Student: The target is the DUF2187 domain-containing protein from Bacillaceae: MAKKNAKVGDLISFQRKDLLIEGEVVIVRDNSVIVKVSDEDKAKLDYETPRTVVKHSNYVIQPMVTA

The starting binder is a nanobody, numbered sequentially along its chain: QVQLVESGGGPVEAGGSLRLSCAASGRVDDNYHFAWFRQAPGKEREFLSVLSWYSGFTSIADSVKGRFTMSRDPAKITVYLQMNGLKPEDTAVYYCAAIRRPTLGGYYNEDFYDDWGQGTQVTVSS

Modelled complex:
């Protein structure tokens, strides 16, 4: 199955340090995305900023939320 | 809204295992997250684990990591909490909860969950 890369504004899920992390895509690169994660997830990951890089192979794109 | 029914609680000896079930009914779609919380007598409700229904990815609280695991059966629309190496300090009412429209990162916070089960008692004797 062809895997579709996320676009800016998409919500993605990935696993990091055995945690469910969700992030909003802010930049799409050739091999990865940069995502903004929540302040809570930033703290759990012990990151200094709420942005991190995720390879296209390591996330799933969450479906759009419907009312 | 979904309805959630926990089962599988009861008395168990220290070192033993239990598997809790949370059966969901209603319309469960790919935007749901399911969580387990527990509340011991006289304590605040404690986050234990969360599962994304779409991805199957989970988080487990550090306090129970290595002993508890969360899983699901999509055919039964059911999530599970496998509890191994049980200790008297695990004695609590265990709750299943669900949220459909997850706020980024908010799924650890009990206040964001819209749907809750009635709870199932786990009592671990020494």
């Amino acid at each position: 199955m062809a895997k579709k890369n996320a676009k800016v504004g998409d919500l993605i899920s990935f696993q990091r340090k055995d945690l469910l992390i969700e992030g909003e895509v802010v930049i799409v690169r050739d091999n990865s995305v940069i995502v903004k994660v929540s302040d809570e997830d930033k703290a759990k990951l012990d990151y200094e900023t709420p942005r991190t890089v995720v390879k296209h192979s390591n996330y799933v794109i969450q479906p759009m939320v419907t009312a | 809204q979904v309805q959630l029914v926990e089962s599988g609680g009861g008395p168990v000896e220290a070192g033993g295992s239990l598997r809790l079930s949370c059966a969901a009914s209603g319309r469960v779609d790919d935007n749901y997250h399911f969580a387990w919380f527990r509340q011991a007598p006289g304590k605040e409700r404690e986050f234990l684990s969360v599962l994304s229904w779409y991805s199957g990815f989970t988080s487990i609280a550090d306090s129970v990591k290595g002993r508890f695991t969360m899983s699901r059966d999509p055919a039964k629309i059911t999530v599970y909490l496998q509890m191994n190496g049980l200790k008297p300090e695990d004695t609590a009412v265990y709750y299943c909860a669900a949220i459909r429209r997850p706020t980024l990162g908010g799924y650890y916070n009990e206040d964001f969950y819209d749907d809750w089960g009635q709870g199932t008692q786990v009592t671990v004797s020494s």

Every structure and binding outcome here is a computational prediction, not an assay result.

If Tyr54→Glu + Phe57→Trp + Tyr108→Glu go into the binder, is the complex more or less stable?

Tutor: Less stable, by prediction, with no reliable binding pose. In the template, our best design so far, binder Tyr54 rests on the target's Val60 and Pro63, and Phe57 on its Ser13–Gln15 strand and Leu20. Binder Tyr108 lies against target Glu40 and Lys44 and hydrogen-bonds to Asp41, so a glutamate there may meet repulsion.

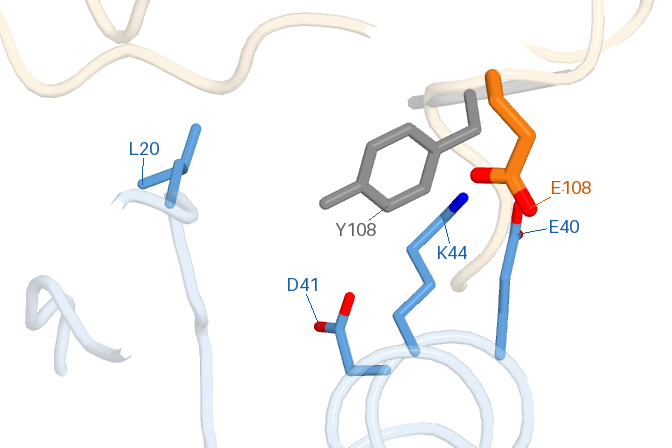
Tyr108→Glu on the template's pose near target Glu40, Asp41 and Lys44, with the old side chain gray, the new orange and target residues blue. Throughout, dashed lines are the polar contacts of just the one model drawn; the text follows the consensus of the predictions, so the two can differ.

Student: True or false: Asp30→Ser + Tyr107→Phe weakens binding.

Tutor: False; predicted binding barely shifts, so the template stays. Without its hydroxyl, binder residue 107 trades hydrogen bonds to the target's Asp41 and Leu20 backbone for packing on Glu22. In CDR1, Ser30 gains a backbone hydrogen bond to target Gln62 and settles against Pro63. Gains and losses may cancel.

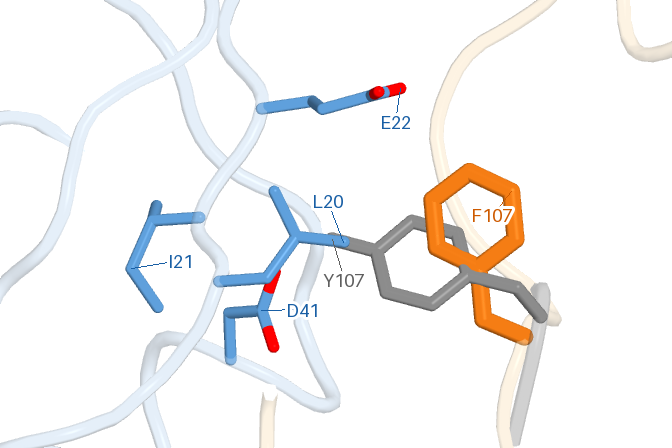
Tyr107→Phe beside target Leu20, Glu22 and Asp41.

Student: Tell me whether His33→Asn + Gly105→Asn + Tyr108→Asp gains or loses affinity.

Tutor: It loses predicted affinity, and its placement is uncertain. Binder His33 hydrogen-bonds to target Glu22, which the shorter asparagine may not reach. Gly105 only grazes the target around Glu40 and Asp41, where Asp108 would add more negative charge.

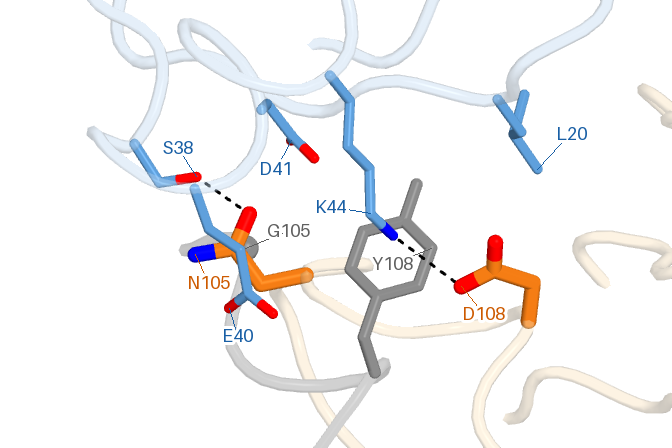
Gly105→Asn + Tyr108→Asp near target Ser38, Glu40, Asp41 and Lys44.

Student: With His33→Arg + Tyr108→Asp, does the binder become less sticky?

Tutor: Yes, less sticky in the model, with no dependable pose. Arginine could in principle pair with target Glu22, but aspartate gives up the ring that covers the target's Glu40 and Lys44. Either swap could be responsible.

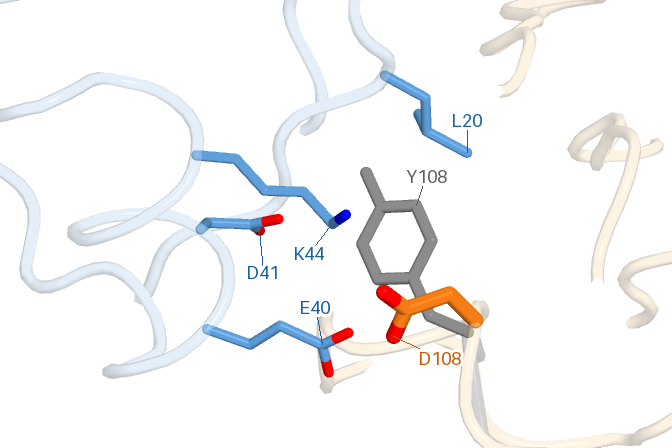
Tyr108→Asp on the template's pose, near target Glu40, Asp41 and Lys44.

Student: Briefly: Gly105→Ser + Tyr108→Glu and binding?

Tutor: Predicted to impair it, leaving the docking unresolved. Serine restricts a flexible glycine position in CDR3, and an acid again faces the target's Glu40 and Asp41. Repulsion is a consistent explanation, although the acid always comes with other swaps.

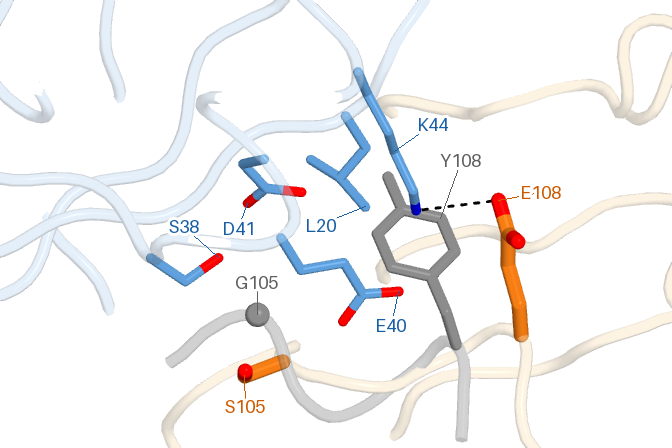
Gly105→Ser + Tyr108→Glu near target Ser38, Glu40 and Asp41.

Student: Would His33→Ile + Thr58→Trp + Ser59→Tyr make the complex more or less stable?

Tutor: Less stable, as computed, and no convincing pose emerges. Isoleucine cannot keep His33's hydrogen bond to target Glu22. In CDR2, Thr58 bonds through its backbone to the target's Gln15 and Leu20, while Ser59 touches Leu19 and bonds to the Leu20 backbone. Two large rings may crowd that close pairing.

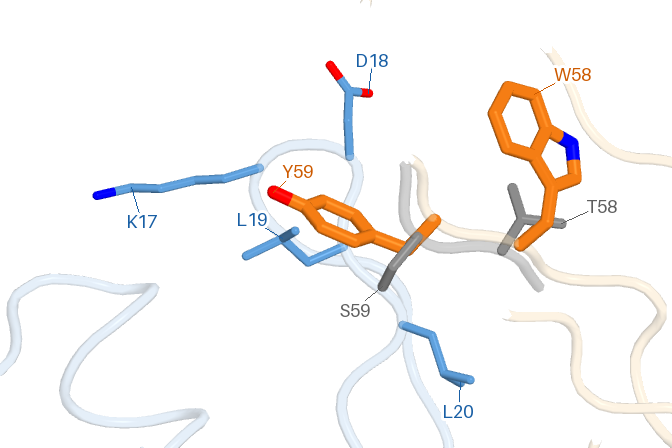
Thr58→Trp + Ser59→Tyr on the template's pose, beside target Lys17, Asp18, Leu19 and Leu20.

Student: True or false: Ser55→Phe + Leu104→Trp makes a weaker binder.

Tutor: True, it is predicted to be weaker, with no trustworthy pose. Binder Leu104 sits on the target's Glu22, Gly23, Val37 and Ser38, while Ser55 skims its Ser13 and Val60. Both replacements are much bigger, and either might not fit.

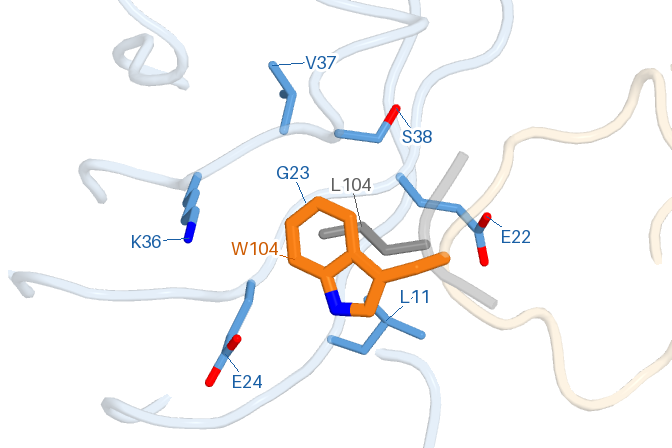
Leu104→Trp near target Glu22, Gly23, Val37 and Ser38.

Student: Does Asn31→Arg + Tyr107→Leu + Tyr108→Val gain or lose affinity?

Tutor: It is expected to lose affinity, and cannot be placed reliably. Binder Asn31 only brushes target Pro63–Val65. The two CDR3 tyrosines have more to lose, since neither replacement offers an aromatic face or a hydroxyl for target Asp41.

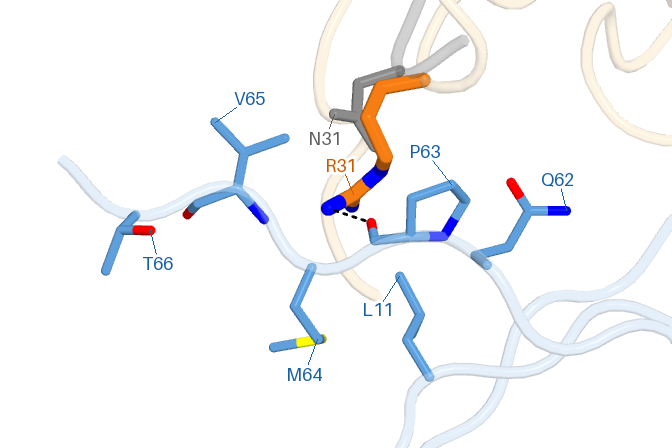
Asn31→Arg near target Pro63, Met64 and Val65.

Student: Is the binder less sticky with Tyr54→Ser + Pro102→Glu + Tyr107→Met?

Tutor: Yes, by prediction, and its pose is uncertain. Serine is probably too small to cover target Val60 and Pro63, and methionine cannot reproduce Tyr107's hydroxyl bonding. Glu102 also puts an acid where proline grazes the target's Glu22.

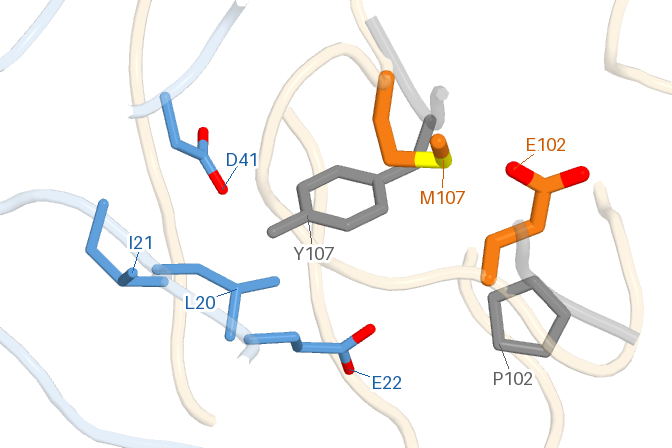
Pro102→Glu + Tyr107→Met on the template's pose, near target Leu20, Glu22 and Asp41.

Student: Briefly: Arg100→Asn + Leu104→Thr + Tyr107→Glu and binding?

Tutor: They impair predicted binding, with no settled pose. Binder Arg100 has only a light touch on target Val65 and Thr66. Threonine offers less packing surface than Leu104, and Glu107 replaces a hydrogen-bond donor to target Asp41 with a like charge.

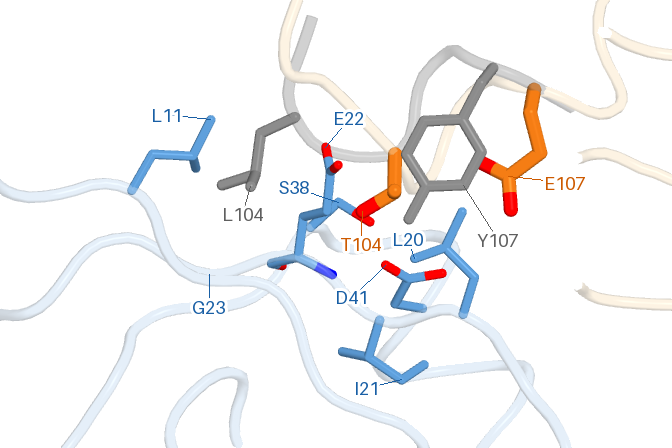
Leu104→Thr + Tyr107→Glu on the template's pose, near target Leu20, Glu22, Ser38 and Asp41.

Student: With Ser52→Asn + Pro102→Ala, is the complex more or less stable?

Tutor: Far more stable in the prediction, and this becomes the template. Binder Asn52 keeps serine's packing on target Leu20, and its longer amide adds a hydrogen bond to Glu22. Ala102 makes little contact, but losing proline may let CDR3 relax, so credit cannot be divided. Elsewhere, binder Ser55 now bonds to target Ser13 and joins Phe57 against Val60, while Arg101 leaves target Val65 and Tyr108 loses its bond to Asp41.

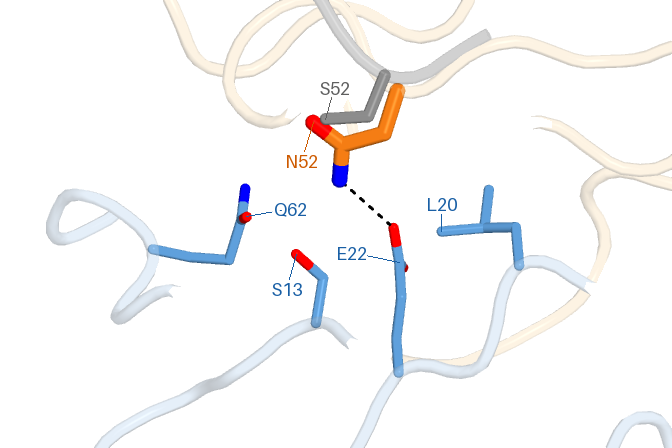
Ser52→Asn among target Ser13, Leu20, Glu22 and Gln62.

Student: True or false: Leu104→Asn + Gly106→Asn weakens binding.

Tutor: True, modelled binding is much weaker. Leucine's packing on the target's Glu22, Gly23 and Ser38 shrinks to a faint contact with Ser38. Binder residue 106 loses its backbone hydrogen bond to target Glu40, and Tyr107 comes off Glu22. This stretch of CDR3 seems to loosen its hold.

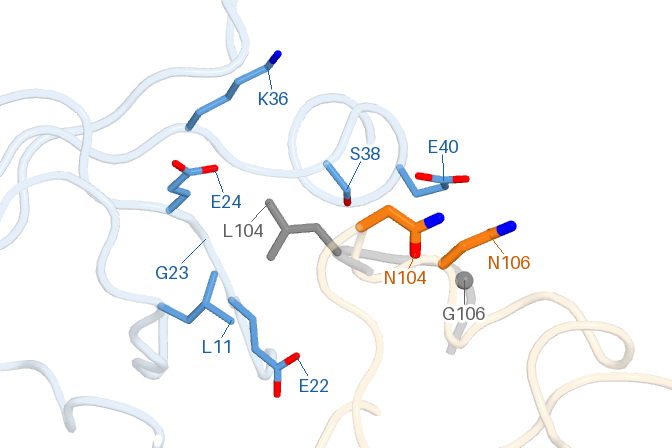
Leu104→Asn + Gly106→Asn near target Glu22, Gly23, Ser38 and Glu40.

Student: Tell me whether His33→Arg + Gly106→Ile gains or loses affinity.

Tutor: It loses predicted affinity, even though binder Arg33 forms a salt bridge with target Glu22. That replaces histidine's hydrogen bond and packing, while Ile106 merely leans on target Glu40 where glycine's backbone bonded to it. Those losses may outweigh both the bridge and a new contact between binder Val50 and target Leu20.

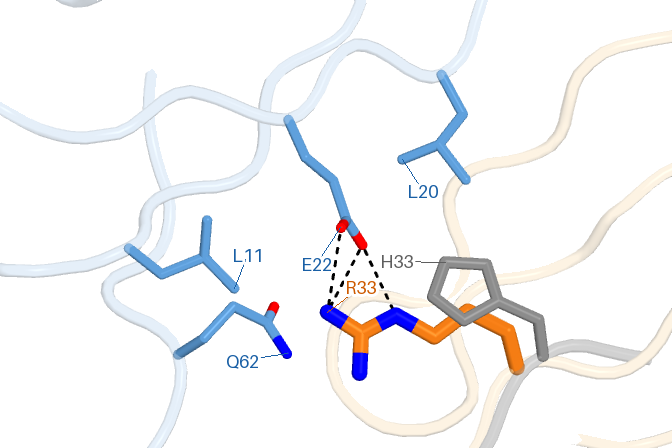
His33→Arg near target Leu20, Glu22 and Gln62.

Student: Does Ser59→Arg + Tyr108→Asp make the binder less sticky?

Tutor: Yes, far less sticky as computed, with no credible pose. Arginine may be too long to copy Ser59's bond to the target's Leu20 backbone. Aspartate again strips away the ring lying on target Glu40 and Lys44.

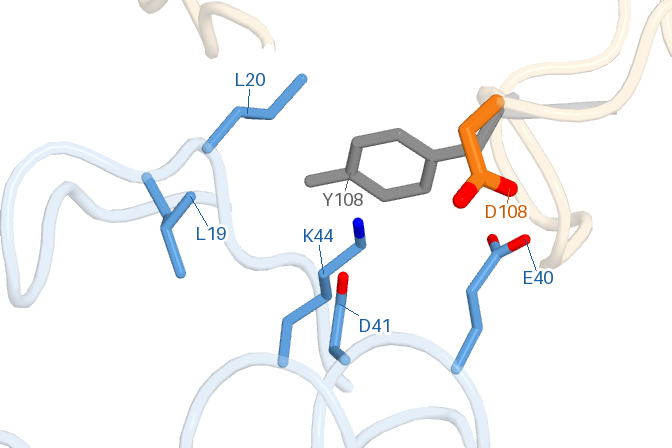
Tyr108→Asp on the template's pose, near target Glu40, Asp41 and Lys44.

Student: Briefly: Asn31→Glu + Arg101→Leu and binding?

Tutor: A large predicted impairment, with the docking left in doubt. In this template, binder Asn31 lies against target Val65, and Arg101 forms a salt bridge with target Glu22. Leucine cannot make that bridge, and together the swaps make the binder more negative against an acidic surface.

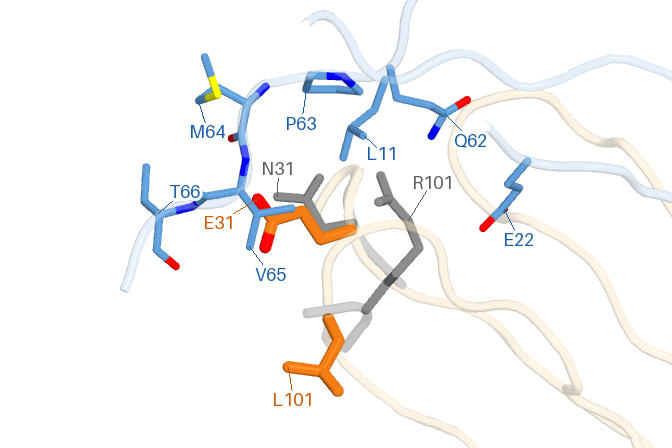
Asn31→Glu + Arg101→Leu on the template's pose, near target Glu22, Pro63 and Val65.

Student: If Phe57→His + Ala102→Leu + Phe112→Lys go in, is the complex more or less stable?

Tutor: More stable, by prediction, so all three enter the template. Binder His57 keeps the ring packing on target Ser13–Gln15, Leu20 and Val60, and adds a hydrogen bond to Ser13. Leu102 scarcely reaches the target and residue 112 has no lasting contact either way, so histidine is the likeliest contributor, though it is not isolated. Binder Asp30 and Val50 also gain contacts, with target Gln62 and Leu20 respectively, while Arg100 loses its bond to the Thr66 backbone.

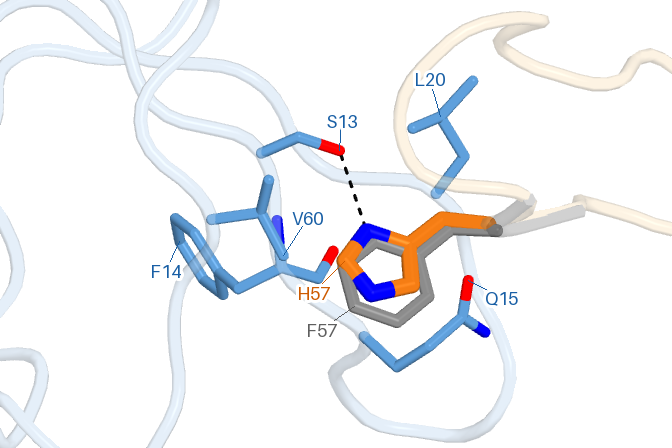
Phe57→His against target Ser13, Phe14, Gln15, Leu20 and Val60.

Student: True or false: Leu104→Asp + Tyr107→Phe makes a weaker binder.

Tutor: True, far weaker in the model, and without a reliable pose. Phenylalanine cannot keep Tyr107's bond to target Asp41, but it was tolerated in an earlier template. Suspicion therefore falls mainly on Asp104, which puts negative charge where leucine packs on target Glu22 and Gly23.

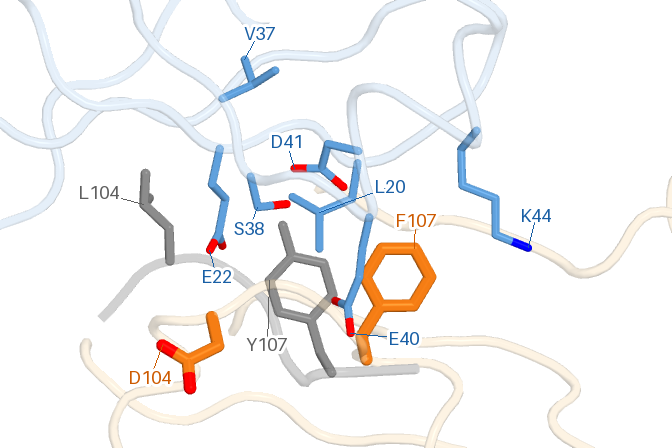
Leu104→Asp + Tyr107→Phe on the template's pose, near target Leu20, Glu22 and Asp41.

Student: Does Asp30→Thr + Leu104→Tyr gain or lose affinity?

Tutor: It gains predicted affinity and becomes the template. Binder Tyr104 extends leucine's footprint on target Glu22 and Gly23 to Leu11, Glu24, Val37 and Ser38, and neighboring Gly105 gains a backbone bond to Glu22. Thr30 keeps aspartate's contacts with target Gln62 and Pro63, though shedding the charge may also help. A flat ring with a polar tip seems to suit this partly polar patch; the earlier tryptophan variant may have suffered from extra bulk or from its accompanying Phe55.

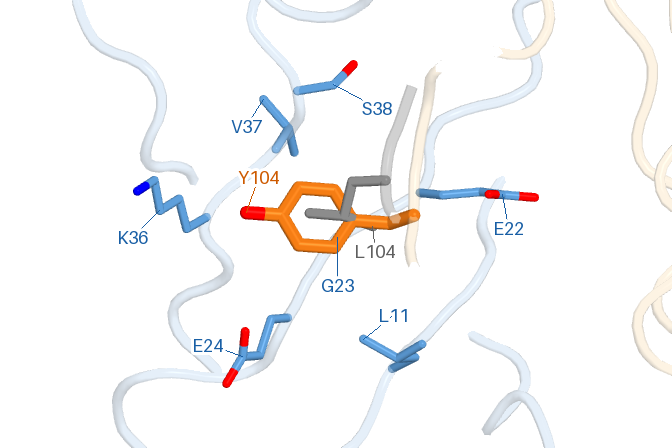
Leu104→Tyr against target Leu11, Glu22, Gly23, Glu24, Val37 and Ser38.

Student: Which design is best overall?

Tutor: That one, carrying Asp30→Thr + Ser52→Asn + Phe57→His + Pro102→Leu + Leu104→Tyr + Phe112→Lys. It is predicted to bind far better than the start, with a confidently modelled interface: QVQLVESGGGPVEAGGSLRLSCAASGRVDTNYHFAWFRQAPGKEREFLSVLNWYSGHTSIADSVKGRFTMSRDPAKITVYLQMNGLKPEDTAVYYCAAIRRLTYGGYYNEDKYDDWGQGTQVTVSS

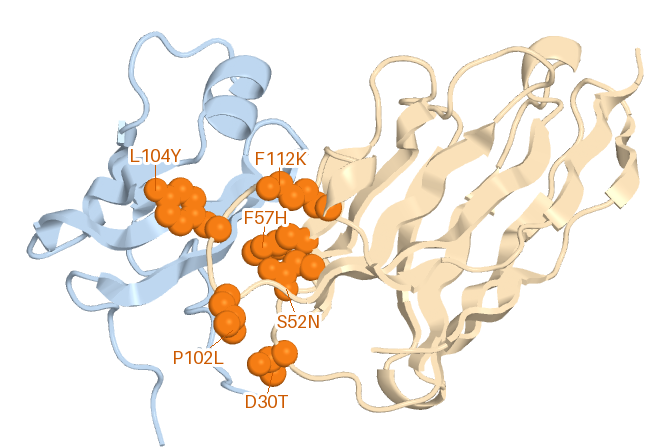
The whole final complex, target pale blue and binder pale orange, with side chains that differ from the start as orange spheres.

Student: What does this target want from a binder?

Tutor: The predictions favor a binder centered on the target's Leu20 and Glu22. Binder Val50, Asn52, His57 and Tyr107 pack around Leu20, while small Thr58 and Ser59 bond to its backbone. Glu22 takes hydrogen bonds from binder His33, Asn52 and the Gly105 backbone.

Around that center, the models favor rings: binder Tyr54 on target Val60 and Pro63, His57 bonding to Ser13, Tyr104 across the Glu22–Glu24 strand, and Tyr107 and Tyr108 toward the region of Glu40, Asp41 and Lys44.

They disfavor acids at binder positions 104, 107 and 108, small polar residues at 104, bulk at 58 and 59, and replacing Gly106 or Arg101. Every trial combines swaps, so these preferences are inferences about individual positions.